The target is a SnoaL-like domain-containing protein from Pseudomonadota: MSDAVTDYDHLLRSNLNRVFNERDPAKREAAIAELFVETPVMFEPTDIVQGRDAISQVAGQLLQKFGADFAFVPIATAVGHHGLARLAWQAGPRGGPVAVTGADVAEIVDGRIARLWVLLDPPT

The starting binder is a 116-residue nanobody: EVQLVESGGGLVQPGRSLTLSCAASGFTLRRVWSGWYRQAPGKQRELVAAIAGSFKLYADSVKGRFTISRDNAKNSIYLQMNSLRPEDTALYYCAAIGFFPTGDYWGQGTQVTVSS

Computed backbone of the complex, before any changes:
């Protein structure tokens, strides 16, 4: 019988780095297949993104919008329990100012992201 | 109510210069990511240049030829386009950029045509 404990920090950091910071669609899609359930849902402030292909497209469009030097960076270790986890992050150009901060909140099923809420801190 | 109004587009010969202007109302440009995007027929809209605080970012295709600036007193951003090429022909949009779809504001665009 497996005694496995979900490594929420590894999972959510991998999503940030291998999906939302990944500009190569083939690599991003491979990461999504590894990290997300077959029919994931991502909740953005104004939209609901359904399915692996749609999540890949949104991530790619976001990176294209902010240019080649833009990246998301975790600012704390993720915390989670009972299939719910949260990772705080900041984003901006490498070597430049922090443009936005926020958090990913994820529902985890069998070690994979089933639902993902992207929460943005208010602009100042 | 938020508005972005572009001006300064037109028809120019290759090698010449244009300055695009974008006046903002309803918010302060100084504290947001704002910039210029362009869309040529049949192509996706692409980032040309962006400004946030004192930080400036340029697409590789325009580095050394285009300069973005902001005038805080006029609440406006500008794009100085030098050494224009036919490939620069596009509809140029001013944008104030949020994260994800929420908070993005776009102007109606100003046409730049570079042709002999």

The site on the target includes a helix carrying Leu62, Lys65 and Phe66, strands carrying Phe70, Phe72, Ala99, Val100 and Leu120, the acidic pair Glu44 and Asp47, and a loop around Pro123. All effects on binding described here, like the structures themselves, are computed rather than measured. Residues are numbered sequentially along each chain, without an antibody numbering scheme. Each mutant is made from the parent sequence, meaning the best design so far.

Does F55G+G98P+T102S cost us anything in binding to the target?

Prediction: No, binding holds about level. These swaps remove an aromatic ring from the binder's CDR2 loop and put a rigid proline and a smaller serine in CDR3. Neither design has a reliable placement on the target, so there are no contacts to compare, and we keep the starting sequence.

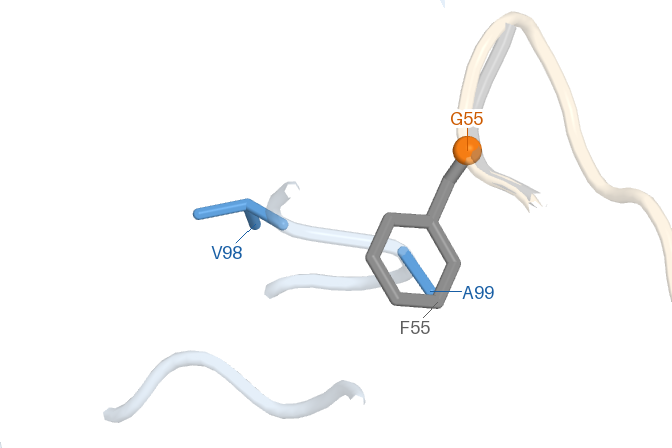
F55G near target Val98 and Ala99, with the old binder overlaid on the new pose and, as in all close-ups, the old side chain gray, the new one orange and target residues blue. Each close-up shows one of several predicted models, with close polar atoms joined by dashes; the text counts only contacts that most of the models share.

What is the net effect on binding of F99E+P101H?

Prediction: A net loss. Two nonpolar CDR3 residues become an acid and a histidine. The binder's position is uncertain before and after, so contacts cannot explain the drop.

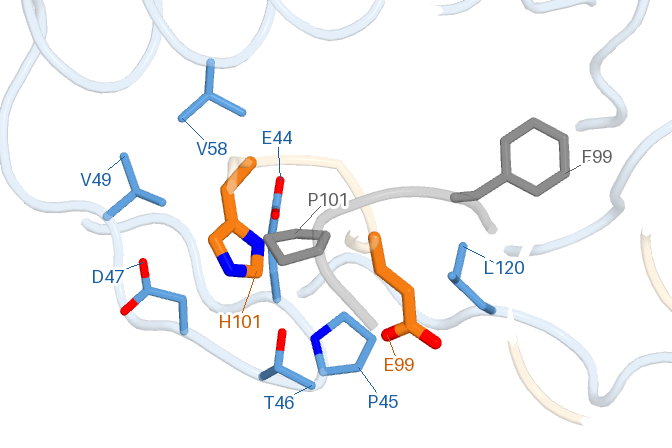
F99E+P101H with target Glu44, Asp47, Val58 and Leu120.

Which binds more tightly, F55D+T102I+D104A or the parent sequence?

Prediction: The parent sequence. The mutant adds a negative charge to CDR2, removes one from CDR3 and makes position 102 hydrophobic. There is still no trustworthy pose to interpret.

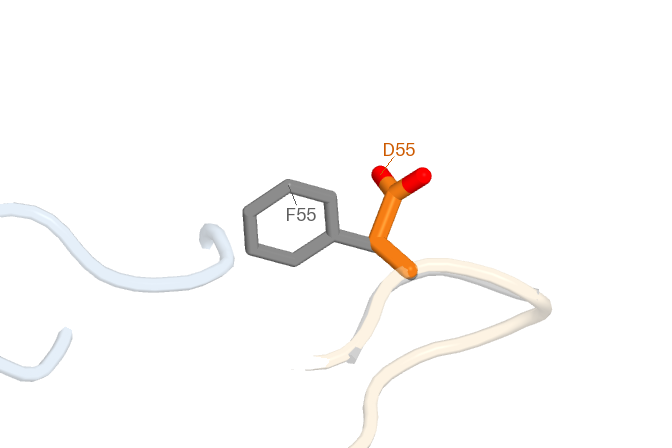
F55D, with the old binder overlaid on the new pose and no target residue close enough to draw.

Does L57A cost us any binding?

Prediction: No, it stays about the same. The small alanine in CDR2 makes no consistent contact with the target, and the leucine it replaces has no dependable placement to compare. The parent sequence stays.

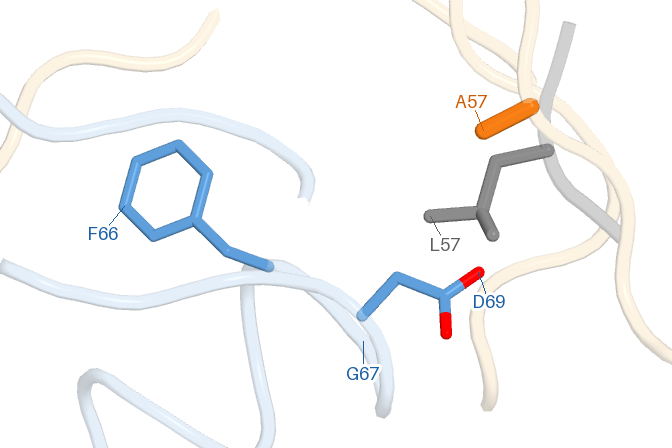
L57A with target Phe66, Gly67 and Asp69.

What happens to binding when the parent sequence takes I97V?

Prediction: A net gain. This CDR3 swap removes just one carbon. Where the isoleucine cannot be placed with confidence, binder Val97 rests against target Lys65 and Phe66. The smaller branched side chain may let the loop settle against that helix. We carry I97V forward.

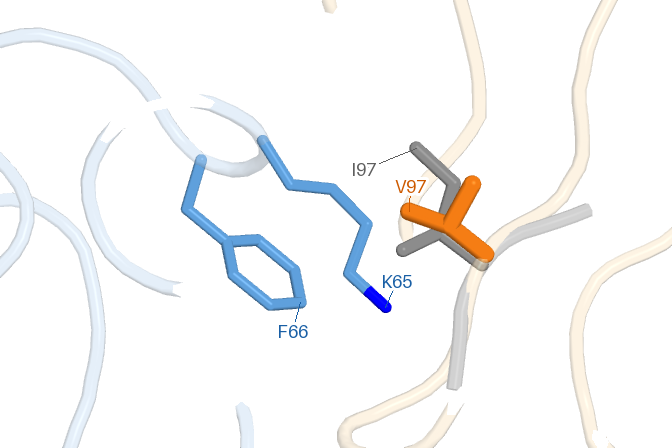
I97V with target Lys65 and Phe66.

Compare G53N+F55A+F100G with the parent sequence: which binds more tightly?

Prediction: The mutant. Binder Gly53 has no regular partner, whereas Asn53 hydrogen-bonds to the backbone of target Ala99 and Thr124 and touches Pro123. Binder Phe55 lies against target Pro93, Gly96 and Pro97; the smaller Ala55 meets Pro97 and Ala99. Binder Phe100 gives up its contacts with target Glu44, Pro45, Val118 and Leu120, and the glycine's backbone hydrogen-bonds to Glu44 instead.

The whole binder shifts, bringing its Arg31 to target Pro123 and its Trp33 to target Phe70 and Ala99. Removing two bulky rings may permit a better fit, though no single swap can take the credit. All three are kept.

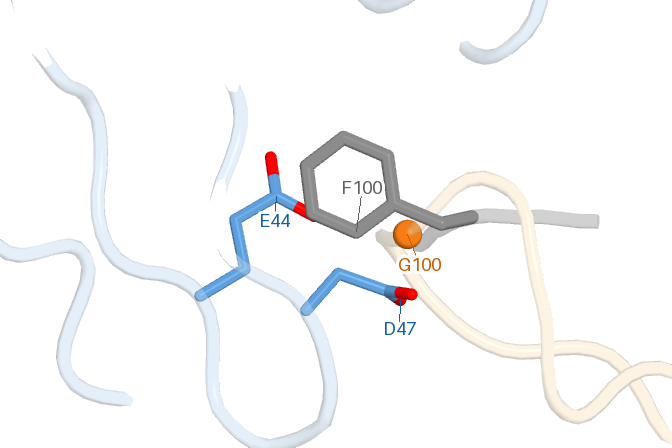
F100G with target Glu44 and Asp47, the old binder overlaid on the new pose.

Do we give up any binding with A52L?

Prediction: No, we gain some. Both alanine and leucine contact target Ala99, while binder Asn53 loses its contact with target Pro123. Leucine may fill the space more fully, but the contacts alone do not explain the gain. A52L joins the parent sequence.

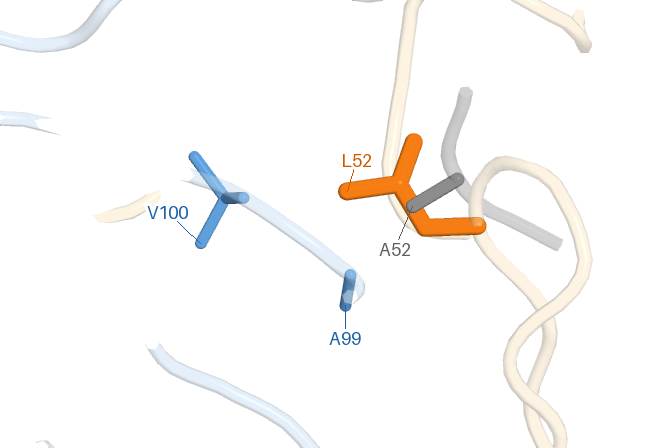
A52L with target Ala99 and Val100.

What is the net effect of R30V+S54G+T102L?

Prediction: A loss in binding. Valine cannot reproduce the hydrogen bond from binder Arg30 to the backbone of target Thr124, and glycine drops Ser54's faint touch on target Pro97. Binder Leu102 lies against target Thr46 and Asp47 but lacks threonine's hydrogen bond to Asp47. The missing polar contacts plausibly outweigh new packing by binder Leu52 and Leu57 on target Phe66.

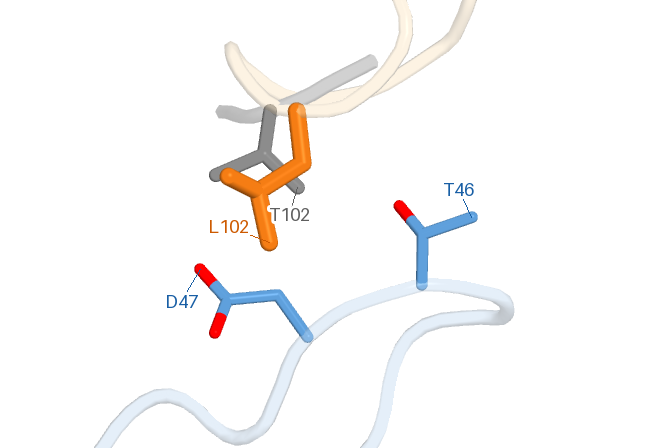
T102L with target Thr46 and Asp47.

Which holds the target more tightly, R31N or the parent sequence?

Prediction: The parent sequence. Binder Arg31 only grazes target Pro123, and asparagine makes fuller contact with it. However, binder Trp33 loses its contact with target Ala99, which may offset the local gain in this version of CDR1.

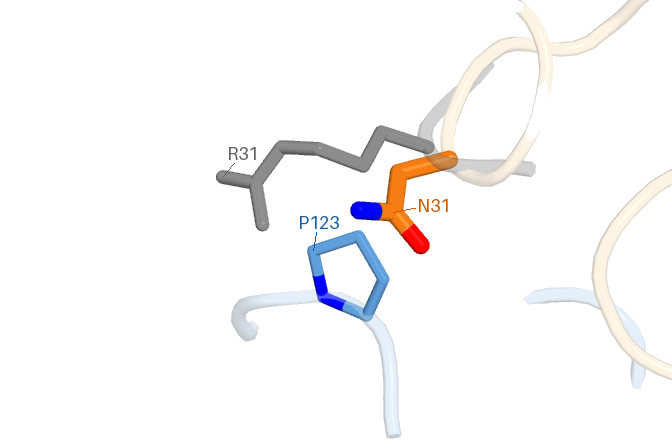
R31N with target Pro123.

Does T102L on its own cost us binding?

Prediction: Yes, a great deal. Leucine still touches target Asp47, but it has no hydroxyl to offer the acid, so the hydrogen bond disappears. Next door, binder Pro101 comes away from target Asp47 and Val58. The small, polar threonine seems to help hold this stretch of CDR3 in place, and it stays.

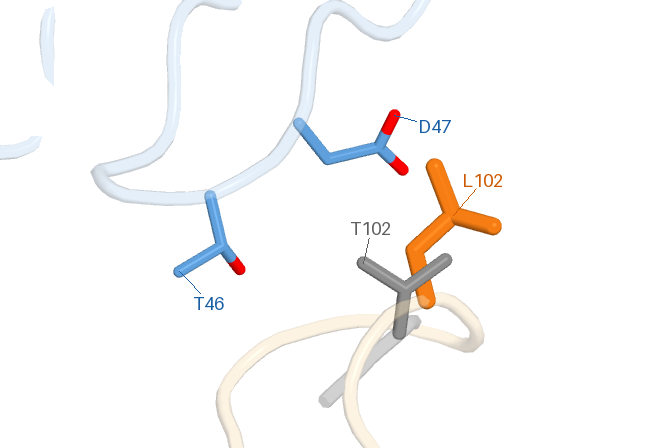
The single swap T102L with target Thr46 and Asp47.

How does binding change overall with W33L+T102L+G103R?

Prediction: It falls. Binder Trp33 spans target Phe66, Phe70 and Ala99, while leucine reaches only Phe66. Binder Leu102 again forfeits the bond to target Asp47 and just brushes Thr46. Neither glycine nor arginine at 103 engages the target. Since T102L is harmful alone, this mutant says little about the other two swaps.

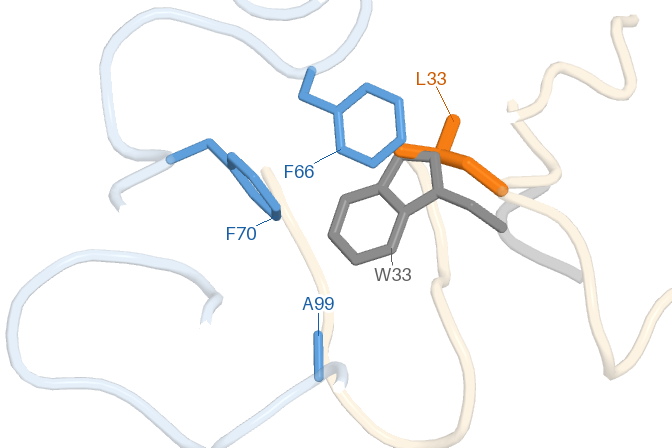
W33L with target Phe66, Phe70 and Ala99.

Compare L29R+V32T+S34V with the parent sequence: which binds more tightly?

Prediction: The mutant. None of these CDR1 positions has a stable target contact before or after, but others change. Binder Arg30 meets target Thr46, binder Arg31 hydrogen-bonds to the backbone of target Asp121, and binder Leu52 reaches target Phe66, although binder Trp33 leaves target Ala99. The benefit is probably indirect, through the shape of the loop. All three swaps go forward.

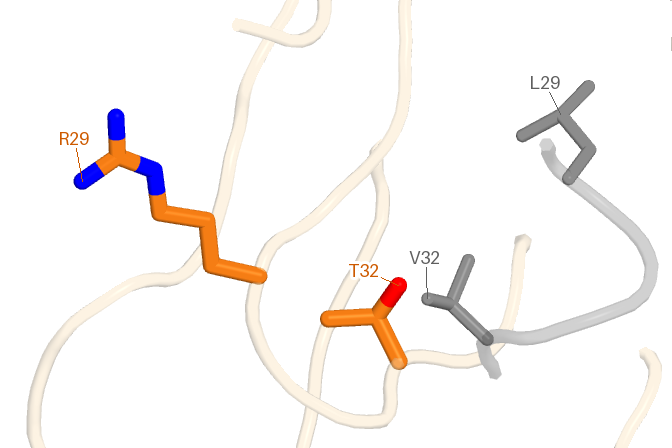
L29R+V32T, with the old binder overlaid on the new pose and no target residue within drawing range.

Is there a binding cost to L52Y?

Prediction: Yes, binding weakens. Binder Leu52 now touches target Phe66, Phe70 and Ala99, and tyrosine retains only Ala99. The bond from binder Arg31 to target Asp121 also goes. A long, rigid ring with a polar tip apparently fits this hydrophobic spot less well than leucine does.

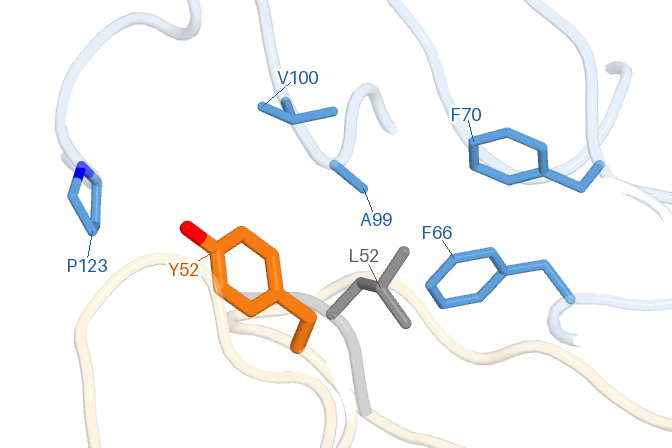
L52Y with target Phe66, Phe70, Ala99, Val100 and Pro123.

What is the net effect on binding of R31K+F99Y+G100R?

Prediction: A net loss. Binder Phe99 sits in a hydrophobic pocket formed by target Leu62, Phe66, Phe70, Phe72, Trp89, Val100 and Leu120. Of these, tyrosine keeps only the leucines, and it hydrogen-bonds to target Glu44. Binder Arg100 forms salt bridges with target Glu44 and Asp47 in place of glycine's backbone bond to target Lys65, and binder Lys31 loses the bond to target Asp121. The new polar contacts look attractive, but they seem not to repay what is lost.

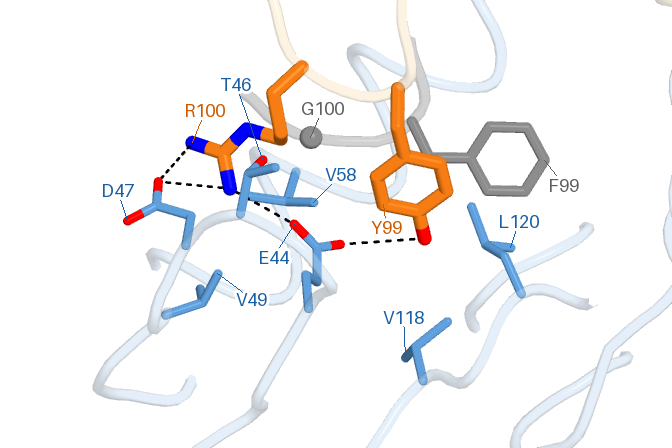
F99Y+G100R with target Glu44, Asp47, Val58 and Leu120.

Which is the tighter binder, F99V or the parent sequence?

Prediction: The parent sequence. This swap isolates the pocket residue. Valine still contacts target Leu62 and Leu120 but loses Val100 and all the aromatic residues that surround phenylalanine. Being hydrophobic is apparently not enough here: the side chain also needs the size and reach of a ring.

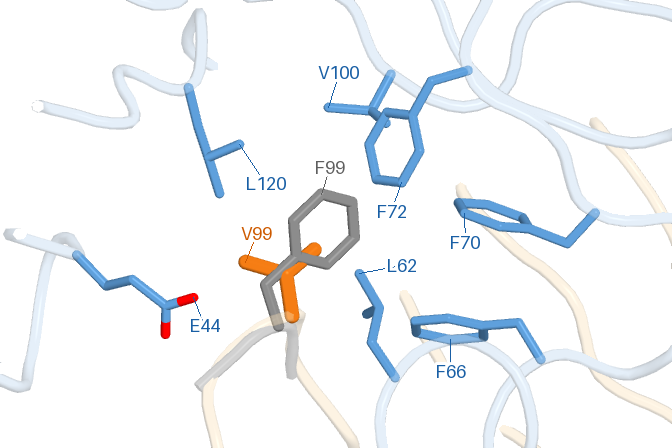
F99V with target Leu62, Phe66, Phe70, Phe72, Val100 and Leu120.

Does G98P+P101G+T102P cost us anything?

Prediction: Yes, binding drops. The backbone of binder Gly98 hydrogen-bonds to target Lys65, and proline there makes no lasting contact. Binder position 101 loses its packing on target Asp47 and Val58, and 102 loses its bond to Asp47, leaving both just skimming target Thr46. Moving prolines and glycines changes which shapes a backbone can adopt, and probably distorts CDR3.

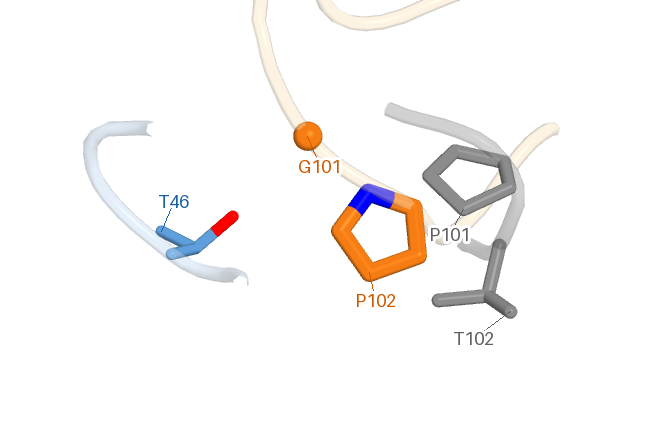
P101G+T102P with target Thr46, the old binder overlaid on the new pose.

Where does binding end up with R31G+L57Y+F99W?

Prediction: Far lower. Glycine at binder position 31 loses both the bond to target Asp121 and the contact with Pro123. Binder Leu57 touches target Phe66, Phe70 and Pro93, whereas tyrosine keeps only Pro93. Binder Trp99 retains most of the pocket, trading target Phe70 for Pro45. The losses at 31 and 57 are plausible causes, but crowding by the larger ring cannot be excluded.

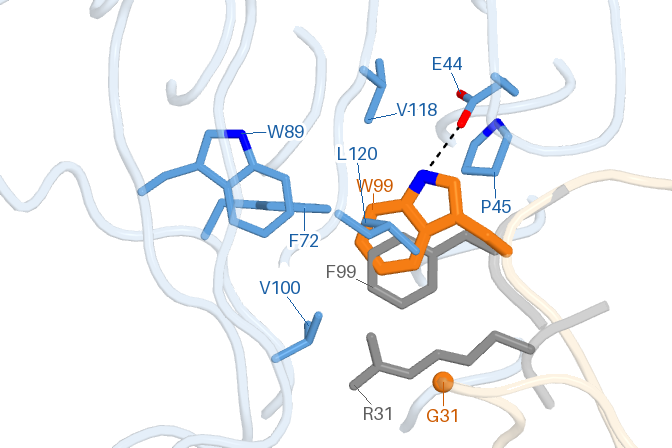
R31G+F99W with target Pro45, Phe72, Trp89, Val100 and Leu120.

Compare R31N+W33L with the parent sequence: which binds more tightly?

Prediction: The mutant. Binder Asn31 keeps the hydrogen bond to the backbone of target Asp121 and now nestles against Val100 and Leu120 instead of Pro123. Binder Leu33 keeps target Phe66 but gives up tryptophan's contact with Val100. Elsewhere, binder Arg29, Arg30 and Leu47 pick up target Thr46, Pro123 and Gly67, respectively, while a few other contacts lapse.

Both swaps appear in earlier, weaker mutants, so context matters. The smaller leucine may make room for asparagine beside target Val100, or the intervening CDR1 swaps may set up the fit. We keep the pair.

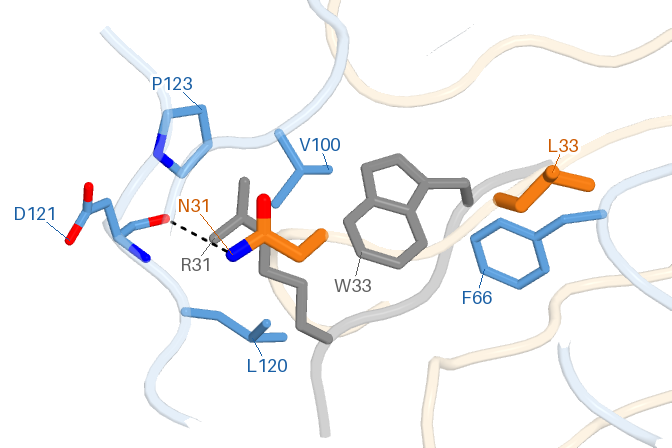
R31N+W33L with target Phe66, Val100, Leu120, Asp121 and Pro123, the old binder overlaid on the new pose.

Does N31Y+F99V+P101E cost us any binding?

Prediction: Yes, the loss is large. Binder Tyr31 preserves asparagine's contacts and adds target Pro123, but binder Val99 no longer holds the pocket at all. Binder Glu101 loses proline's packing on target Asp47, Val49 and Val58 and only grazes Thr46. The vacated pocket and a negative charge brought near target Asp47 are both likely contributors. The parent sequence stands.

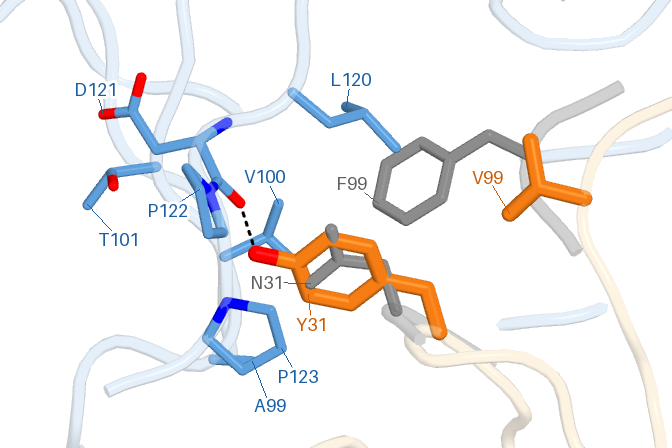
N31Y+F99V with target Val100, Leu120, Asp121 and Pro123.

The best design overall is the one reached with R31N+W33L. It differs from the start by L29R+R31N+V32T+W33L+S34V+A52L+G53N+F55A+I97V+F100G and is predicted to bind far better, with a confidently modelled interface.

Its sequence is: EVQLVESGGGLVQPGRSLTLSCAASGFTRRNTLVGWYRQAPGKQRELVAAILNSAKLYADSVKGRFTISRDNAKNSIYLQMNSLRPEDTALYYCAAVGFGPTGDYWGQGTQVTVSS

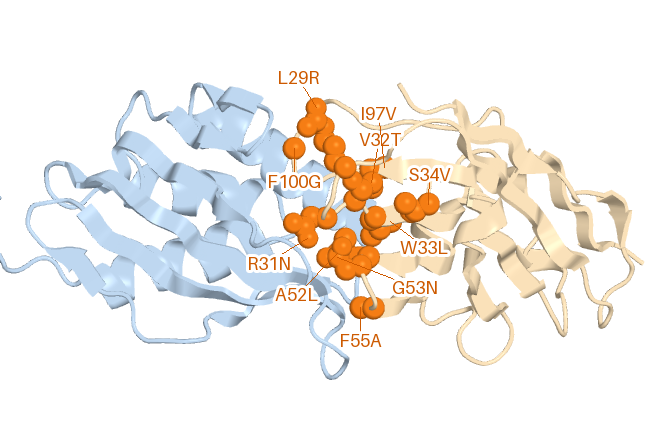
The whole final complex, with the target pale blue, the binder pale orange and the side chains that differ from the start as orange spheres.

So what does this target want from a binder? The predictions favor a phenylalanine at binder position 99, filling the pocket around target Leu62, Phe66, Phe70, Phe72, Val100 and Leu120. Around it they favor compact CDR3 residues: Val97 against the target helix, Gly98 and Gly100 with backbone bonds to target Lys65, Pro101 against target Val49 and Val58, and Thr102 offering a hydroxyl to target Asp47.

In the other loops, they favor leucines at 33 and 52 against target Phe66, a small alanine at 55, and asparagines at 31 and 53 that bond to the target's backbone. Most of these arrive in groups, and Asn31 helps only in the design that also has Leu33. The final model adds salt bridges from binder Asp104 to target Lys65 and from binder Lys63 to target Asp69, plus framework hydrogen bonds from binder Tyr37 and Arg45, though no mutant isolates these.

The predictions argue most directly against leucine at 102, valine at 99 and tyrosine at 52. Less directly, they warn against rearranging the prolines and glycines of CDR3, or giving up hydrophobic packing in the pocket for new salt bridges at its edge.